# A helical minibinder against riboflavin synthase

The binder covered a largely hydrophobic surface of a Bacillaceae riboflavin synthase, formed by the helices near the target's C-terminus and neighbouring loops, with charged side chains around its edge. The starting design was a 67-residue minibinder that met this surface mainly through its second and third helices.

Target sequence: MFTGIVEEKGKIKTIKKNRNSSTLTIEGKTVTKDVAIGESISVNGVCLTVTAFNNDWFSVDVIPETFRTSSLAGVTTGIEVNLERAMRASDRFGGHFVSGHVDAVGTIAKLWEEANALYLTIDVAEKGLPYITEKGSISVDGTSLTVFGLSEKGFTISLIPETQRATILSQKREGDVVNIEYDMLAKYMDRLLSARYQNEKKSNSAAAITVDKLQQYGFLE

Starting binder sequence: HLNHALKGLEPGIRHPMQKLQRMARRAQTDAEKDLLKDVAYEFLKDHAAPEQVQEVYDAYAEFVDSQ

The predicted pose of the binder on its target:
């Protein structure tokens, strides 16, 4: 379990392909201080289990499904990645609940600066739009962010100077991909609304709650 | 009562439950209230310690009904 508060930027040191997985060795100093084998580290929002480490790097095994469902398929030696250690019982609070299970891969459509903020517009598949709410929380490459605006193709985020320095997001260009994790409560609501819709369809019931109505009343803040 | 029950939870559980509490204050219909109770139960079942689930859920459901 993570917060979406990136602790440091790491760097892909090596990528070794094995028969059934790939081993990534990732440079990092902060996240390796108290890590143990079997603990999880978020890498661009992907929850990965540590298999080896020292003071300056850690290794994880990545199965093919994880590559297919995230931007990790495109990583190469030398690129930077966002790193966060899994929360412990005594940890401080920030951000929002981030599982480390990527829901979608988004694409950077536009970037611009206004004052000291960097704005990014991110396109997502149409099926993901119901999970995104204005002023709601979203994880982008493991970074907890507030949705600034919505469009028919995606959403806009605003990066304050600290987030620009602390994460890889300020390095993005148009066409780059990012890992998206939707707010977990939005996923529960959608699943349960879908189940109720099917039951009401069978009973010919008319009353239903929609995600748009929940957004209107601020239920997904 | 609900605030007391939530205080005993780990942060990763308490914060989503506090968000659900805010949403309950804004619910306008019985259907919305029932949805929020179902969301809370499924979230607690998946993430909270098994021995905490029923107590925290009952406190939340009571809070929702009082709104």
């Amino acid at each position: 379990m993570f917060t979406g508060i990136v602790e440091e930027k790491g760097k892909i040191k090596t990528i070794k392909k094995n028969r059934n997985s790939s081993t990534l060795t990732i440079e990092g100093k902060t996240v390796t201080k108290d890590v143990a084998i079997g603990e999880s580290i978020s890498v661009n929002g992907v929850c990965l289990t540590v298999t080896a480490f020292n003071n300056d790097w850690f290794s994880v095994d990545v199965i093919p499904e994880t590559f297919r469902t995230s931007s990790l398929a495109g990583v190469t030696t030398g690129i930077e990645v966002n790193l966060e250690r899994a929360m412990r019982a005594s940890d401080r609070f920030g951000g929002h609940f981030v599982s480390g299970h990527v829901d979608a891969v988004g694409t950077i459509a536009k970037l611009w600066e206004e004052a000291n903020a960097l704005y990014l517009t991110i396109d997502v598949a149409e099926k993901g739009l119901p999970y995104i709410t204005e002023k709601g929380s979203i994880s982008v490459d493991g970074t907890s962010l507030t949705v600034f605006g919505l469009s028919e193709k995606g959403f806009t985020i605003s990066l304050i100077p600290e987030t620009q320095r602390a994460t890889i997001l300020s390095q993005k260009r148009e066409g780059d991909v990012v890992n998206i994790e939707y707010d977990m409560l939005a996923k529960y609501m959608d699943r349960l609304l879908s189940a109720r819709y099917q039951n009401e369809k069978k009973s010919n019931s008319a009353a239903a709650i929609t995600v748009d109505k929940l957004q209107q009343y601020g239920f997904l803040e | 009562h609900l605030n007391h029950a939530l205080k005993g939870l780990e942060p990763g559980i308490r914060h989503p439950m506090q968000k659900l509490q805010r949403m309950a204050r804004r619910a306008q219909t019985d259907a919305e209230k029932d949805l929020l109770k179902d969301v809370a139960y499924e979230f607690l079942k998946d993430h909270a310690a098994p021995e905490q689930v029923q107590e925290v859920y009952d406190a939340y459901a009571e809070f929702v009904d009082s709104q």

All structures and binding effects here were predictions from evaluating modelled interfaces, and none was measured. Each candidate was built on the current lead, the best design up to that point, and compared with it.

## Helix 2 and the target's loops

The first candidate, Glu10Met/Pro16Val/Asp30Pro, was predicted to bind the target more avidly than the starting design. Binder Glu10, in the loop before helix 2, had no stable partner, whereas methionine lay against target Met1, Arg88 and Ala89. In helix 2, Val16 kept the proline's contact with target Leu185 and also reached Phe97. Position 30, near the start of helix 3, stayed off the interface.

Binder Pro11, Ile13 and Phe43 also gained contacts, with target Ala89, Met1 and Phe97 respectively. Broader nonpolar coverage of the loops plausibly helped, as might removing a proline from within a helix, but no mutation was tested alone. All three were carried forward in the new lead.

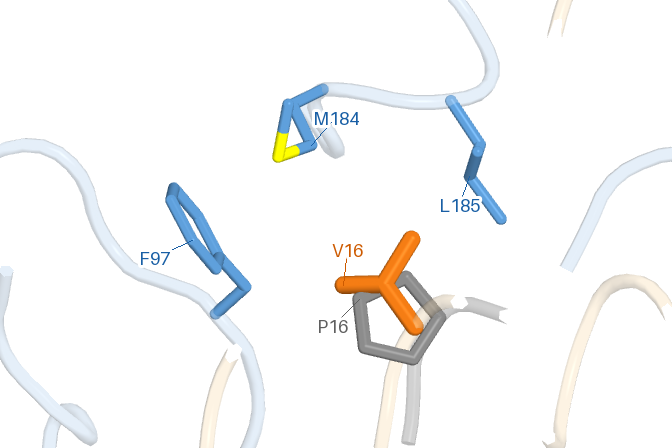
Pro16Val beside target Phe97, Met184 and Leu185, with the old side chain in gray, the new one in orange and target residues in blue. Dashes in these pictures mark polar contacts in a single prediction; the text counts only contacts that most of the models share.

With His15Ser/Arg22Asn/His47Val in place, the current lead was expected to remain the better binder. In helix 2, Ser15 still touched target Phe93, while Asn22 lost the arginine's marginal contact with Glu221. In helix 3, His47 had rested on target Phe97 and Met184 and hydrogen-bonded to Tyr188. Valine, shorter and unable to form that bond, kept only Phe97. This was the most visible loss, although the other mutations may have contributed.

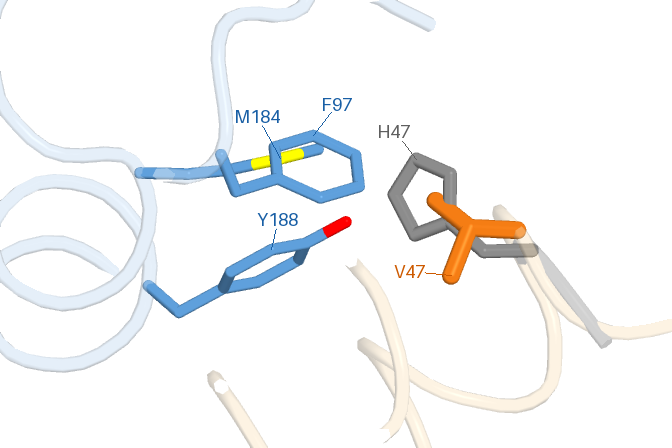
His47Val with target Phe97, Met184 and Tyr188.

## Helix 3 and the target's helical face

Per the model, Leu35Trp probably impaired recognition of the target. Binder Leu35, in helix 3, had sat against target Arg196 and Leu214. Tryptophan reached Met189, Leu192, Leu193 and Leu214 and hydrogen-bonded to the Met189 backbone, and binder Glu32 gained a salt bridge to target Lys213. However, binder Ala31 lost its hold on target Arg196 and Ile209, and binder Glu42 lost its salt bridge to Arg191. The bulky ring seemed to make its contacts at its neighbours' expense.

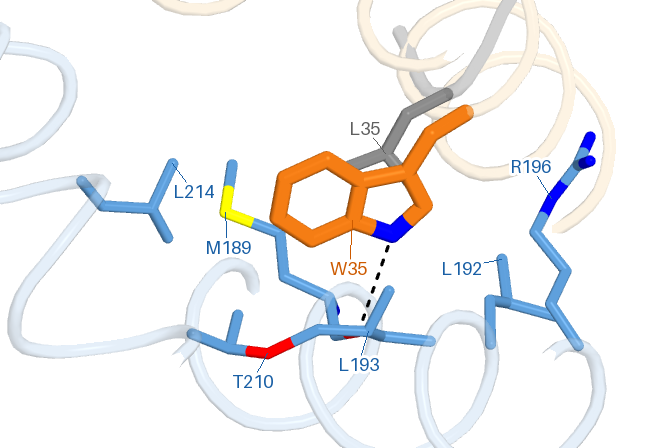
Leu35Trp among target Met189, Leu192, Leu193, Arg196 and Leu214.

The Arg26Ala/Phe43Asn/Asp46Trp candidate was predicted to bind far less avidly than the current lead. It could not be placed reliably on the target, so its contacts were unknown. In the lead, Arg26 of helix 2 only grazed target Gly218, but Phe43 lay against Phe97, Met184 and Tyr188, and Asp46 hydrogen-bonded to Tyr188. Putting a polar amide in a hydrophobic site while removing a nearby hydrogen bond could have undermined this end of helix 3.

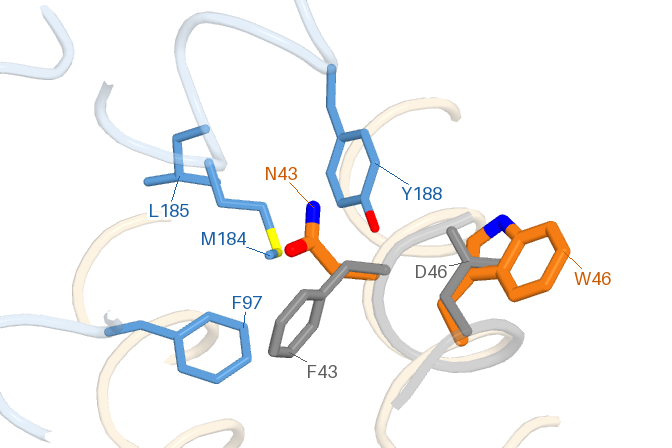
Phe43Asn and Asp46Trp with target Phe97, Met184, Leu185 and Tyr188.

With Ala31Glu, the current lead was expected to be roughly matched, and it stayed in place. Binder Ala31, early in helix 3, had touched target Ile209 and hydrogen-bonded to Arg196 through its backbone. Glutamate only brushed Arg196, with no salt bridge despite the opposite charges. The original contacts were apparently dispensable.

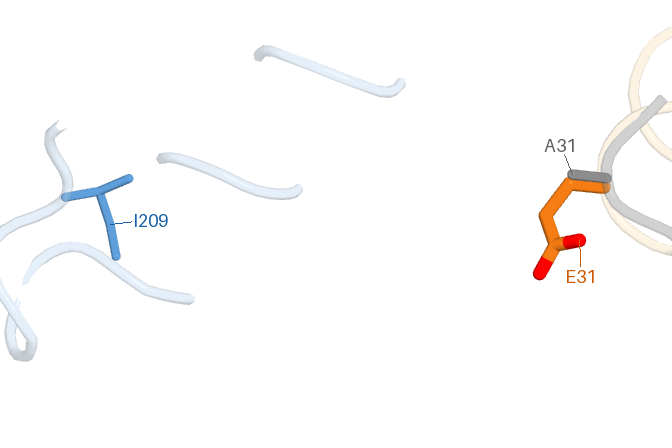
Ala31Glu near target Ile209.

The model indicated that Gly12Lys/Leu35Ser/Phe43Trp probably impaired recognition severely. No dependable binding arrangement emerged. Binder Gly12, in helix 2, had lain just within reach of target Met1, Met87, Phe93 and Phe97, nonpolar surroundings for a charged lysine. Serine removed most of the hydrophobic side chain at 35, and tryptophan added bulk against the target at 43. Any of these could have been responsible.

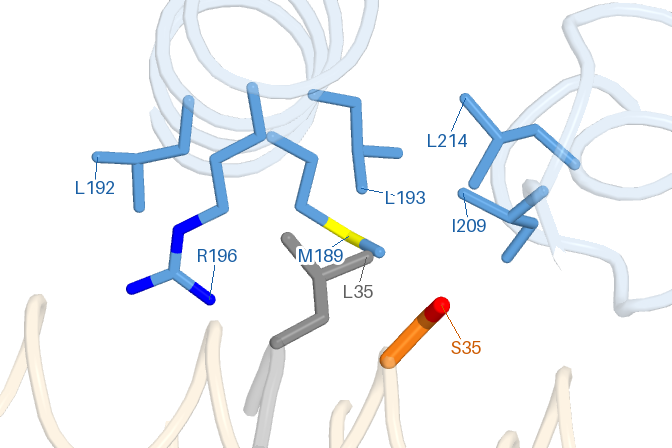
Leu35Ser facing target Met189, Leu192, Leu193, Arg196, Ile209 and Leu214.

The Leu35Arg/Leu36His/His47Leu candidate was likely, by prediction, to bind far less avidly than the current lead. It too lacked a trustworthy pose. Arginine at 35 would bring a positive charge near target Arg196 and Leu214, and histidine would add polarity where binder Leu36 had skimmed target Met189. Leucine at 47 could not hydrogen-bond to target Tyr188. The separate costs of these helix 3 mutations remained unresolved.

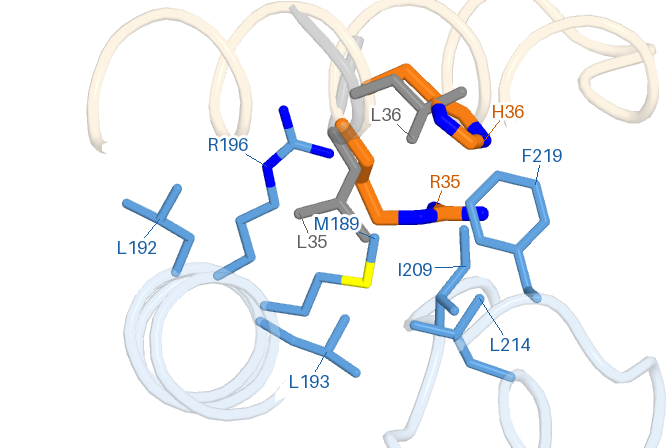
Leu35Arg and Leu36His, laid onto the lead's pose, near target Met189, Leu192, Leu193, Arg196 and Leu214.

## The acidic side chains of helix 3

Introducing Asp38Glu was expected to give a binder on a par with the current lead. The longer acid preserved the salt bridge to target Arg196 and added contact with Leu192, while binder Val39 lost touch with target Tyr188. Either acid appeared to serve, and the aspartate was retained.

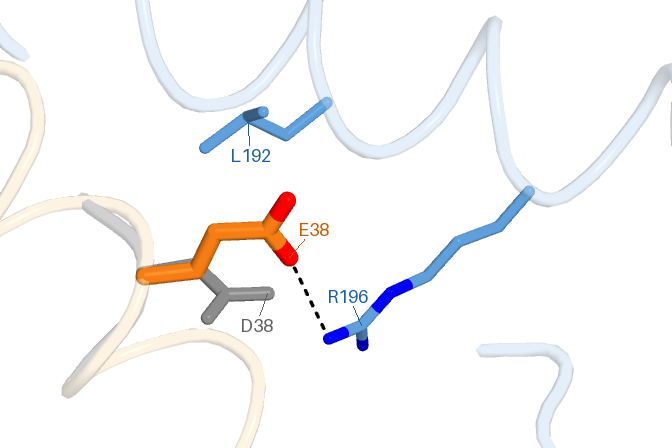
Asp38Glu with target Leu192 and Arg196.

According to the model, Asp34Gln probably left recognition intact. Binder Asp34 had hydrogen-bonded to target Arg196 through its backbone, and glutamine made only a glancing contact with that arginine. Neither the bond nor the negative charge seemed essential, and the lead was unchanged.

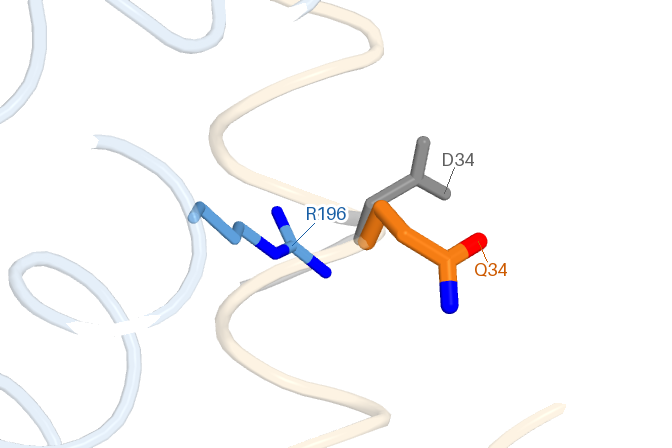
Asp34Gln beside target Arg196.

The Asp46Trp candidate was predicted to bind less avidly than the current lead. Binder Asp46 had hydrogen-bonded to target Tyr188, which tryptophan hardly reached. A specific polar interaction was thus apparently lost with little packing in return. The drop was smaller than with Arg26Ala/Phe43Asn/Asp46Trp, suggesting that one or both of the other mutations had added to that earlier loss.

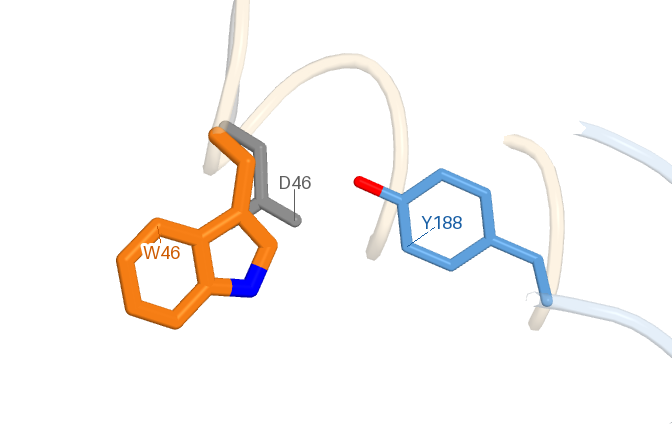
Asp46Trp beside target Tyr188.

## Around target Phe97

With Phe43Ile, the current lead was expected to be outperformed. The isoleucine in helix 3 kept contact with target Met184 and Tyr188 but gave up Phe97. Meanwhile binder Ile13 reached target Phe97, and binder Val16 reached Met184. A smaller side chain that was still hydrophobic may have let helix 2 settle more closely onto the same patch. This candidate became the lead.

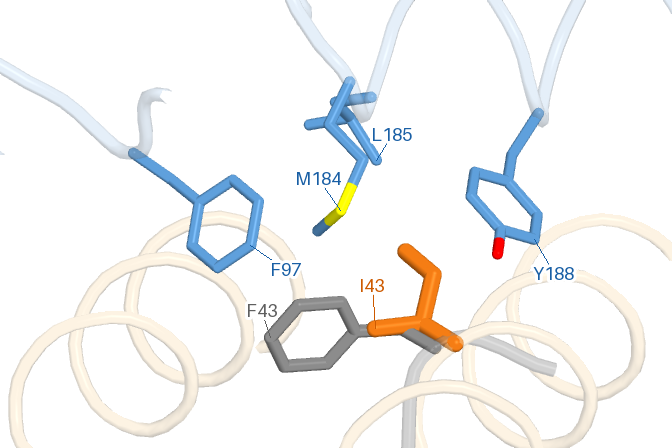
Phe43Ile among target Phe97, Met184, Leu185 and Tyr188.

Per the model, Gly12Ala probably left recognition about the same. Its methyl group turned the glycine's faint contacts with target Met1, Met87, Phe93 and Phe97 into real packing. Further away, binder Glu32 gained target Phe219, while binder Leu35 lost Ile209. There seemed to be room for a methyl but no net reward, so glycine stayed.

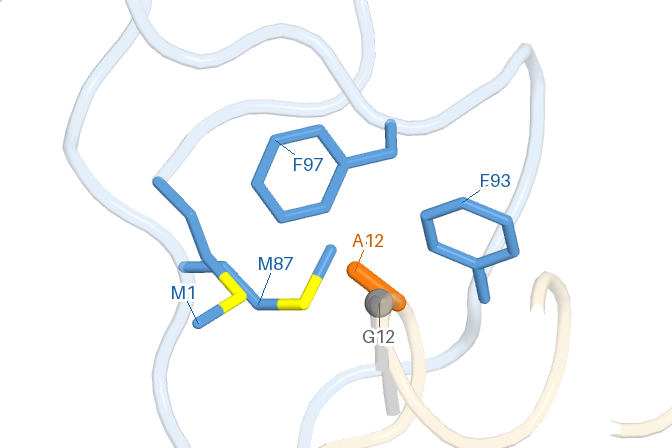
Gly12Ala with target Met1, Met87, Phe93 and Phe97.

## Helix 4 and the edges of the interface

The Tyr60Phe candidate was predicted to bind far more avidly than the current lead. Position 60, in binder helix 4, had no lasting contact with the target before or after losing its hydroxyl. Elsewhere, binder Arg22 gained a hydrogen bond to the backbone of target Gly218, and binder Met23 gained Leu214 and Gln215. Binder Asp34 and Leu35 lost target Arg196, and Leu35 also lost Ile209.

Altered packing within the binder might have shifted its fit, but the contacts did not explain so large a gain. The mutation was carried forward.

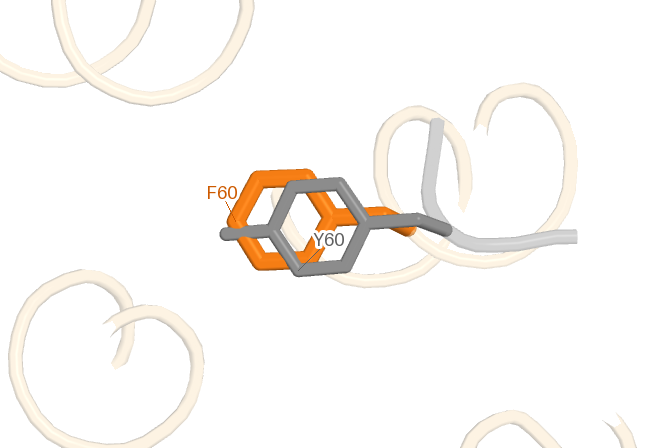
Tyr60Phe, with no target residue close enough to be drawn.

If Gly12Leu were adopted, the model suggested, the current lead would be the better binder. Leucine pressed against target Met1, Met87, Phe93 and Phe97 and extended to Phe2 and Thr3, but neighbouring binder Pro11 lost target Phe93. Given that alanine had been tolerated, leucine was probably too large and displaced the start of helix 2.

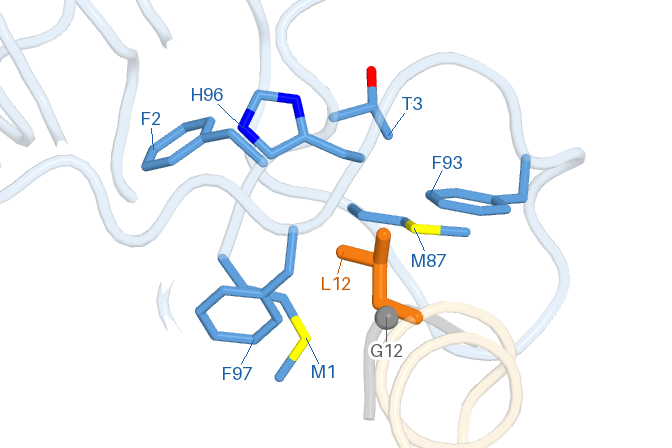
Gly12Leu among target Met1, Phe2, Thr3, Met87, Phe93 and Phe97.

The model indicated that Asp34Leu probably left recognition intact. In this lead, binder Asp34 rested against target Tyr197 and hydrogen-bonded to it through the backbone, and leucine did both as well. As with glutamine, side-chain identity seemed to matter little here. The mutation was not kept.

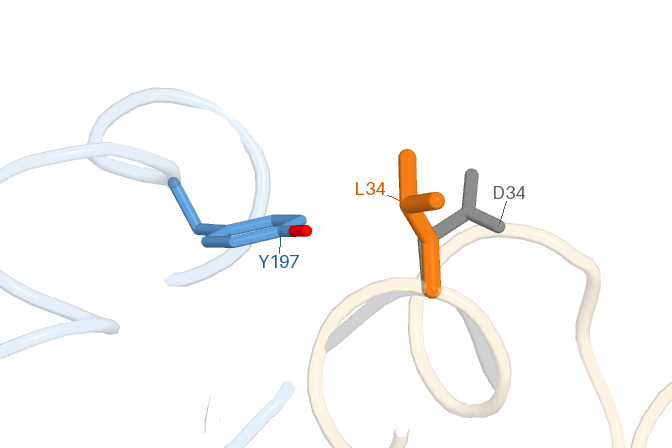
Asp34Leu against target Tyr197.

## The interface as a whole

The best design carried Glu10Met/Pro16Val/Asp30Pro/Phe43Ile/Tyr60Phe. It was predicted to bind far better than the starting design, with a confidently modelled interface.

Final binder sequence: HLNHALKGLMPGIRHVMQKLQRMARRAQTPAEKDLLKDVAYEILKDHAAPEQVQEVYDAFAEFVDSQ

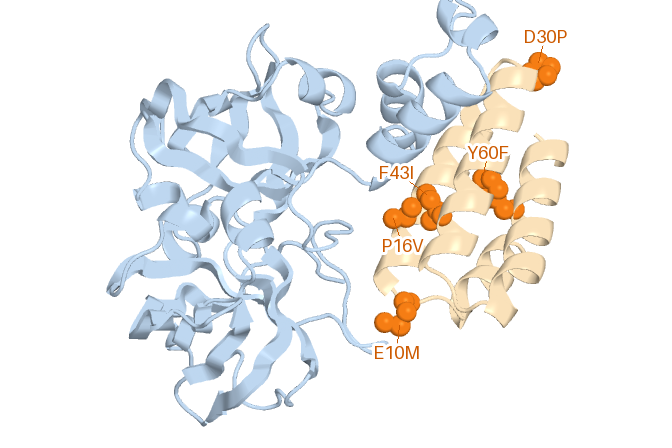
The final complex, with the target in pale blue, the binder in pale orange and side chains that differ from the start as orange spheres.

The predictions favored moderately sized hydrophobic side chains across the centre of the site. Binder Val16, Leu20 and Ile43 together covered target Phe97, Met184, Leu185 and Tyr188, while Met23, Leu35 and Val39 covered Met189, Leu192, Leu193 and Leu214. Binder Met10, Pro11 and Ile13 extended this packing over the loops, with glycine or alanine fitting at 12. Away from the target, phenylalanine was strongly preferred to tyrosine at 60.

They also favored keeping hydrogen-bond partners for target Tyr188 at binder 46 and, less certainly, 47. Binder Lys19, Glu32 and Glu42 formed salt bridges with target Asp183, Lys213 and Arg196, though these positions were never varied. Positions 31, 34 and 38 tolerated the substitutions tried. The changes to avoid were extra bulk at 12 or 35, tryptophan at 46 and, on the evidence of combined mutations only, polar or charged side chains at 35 or 43.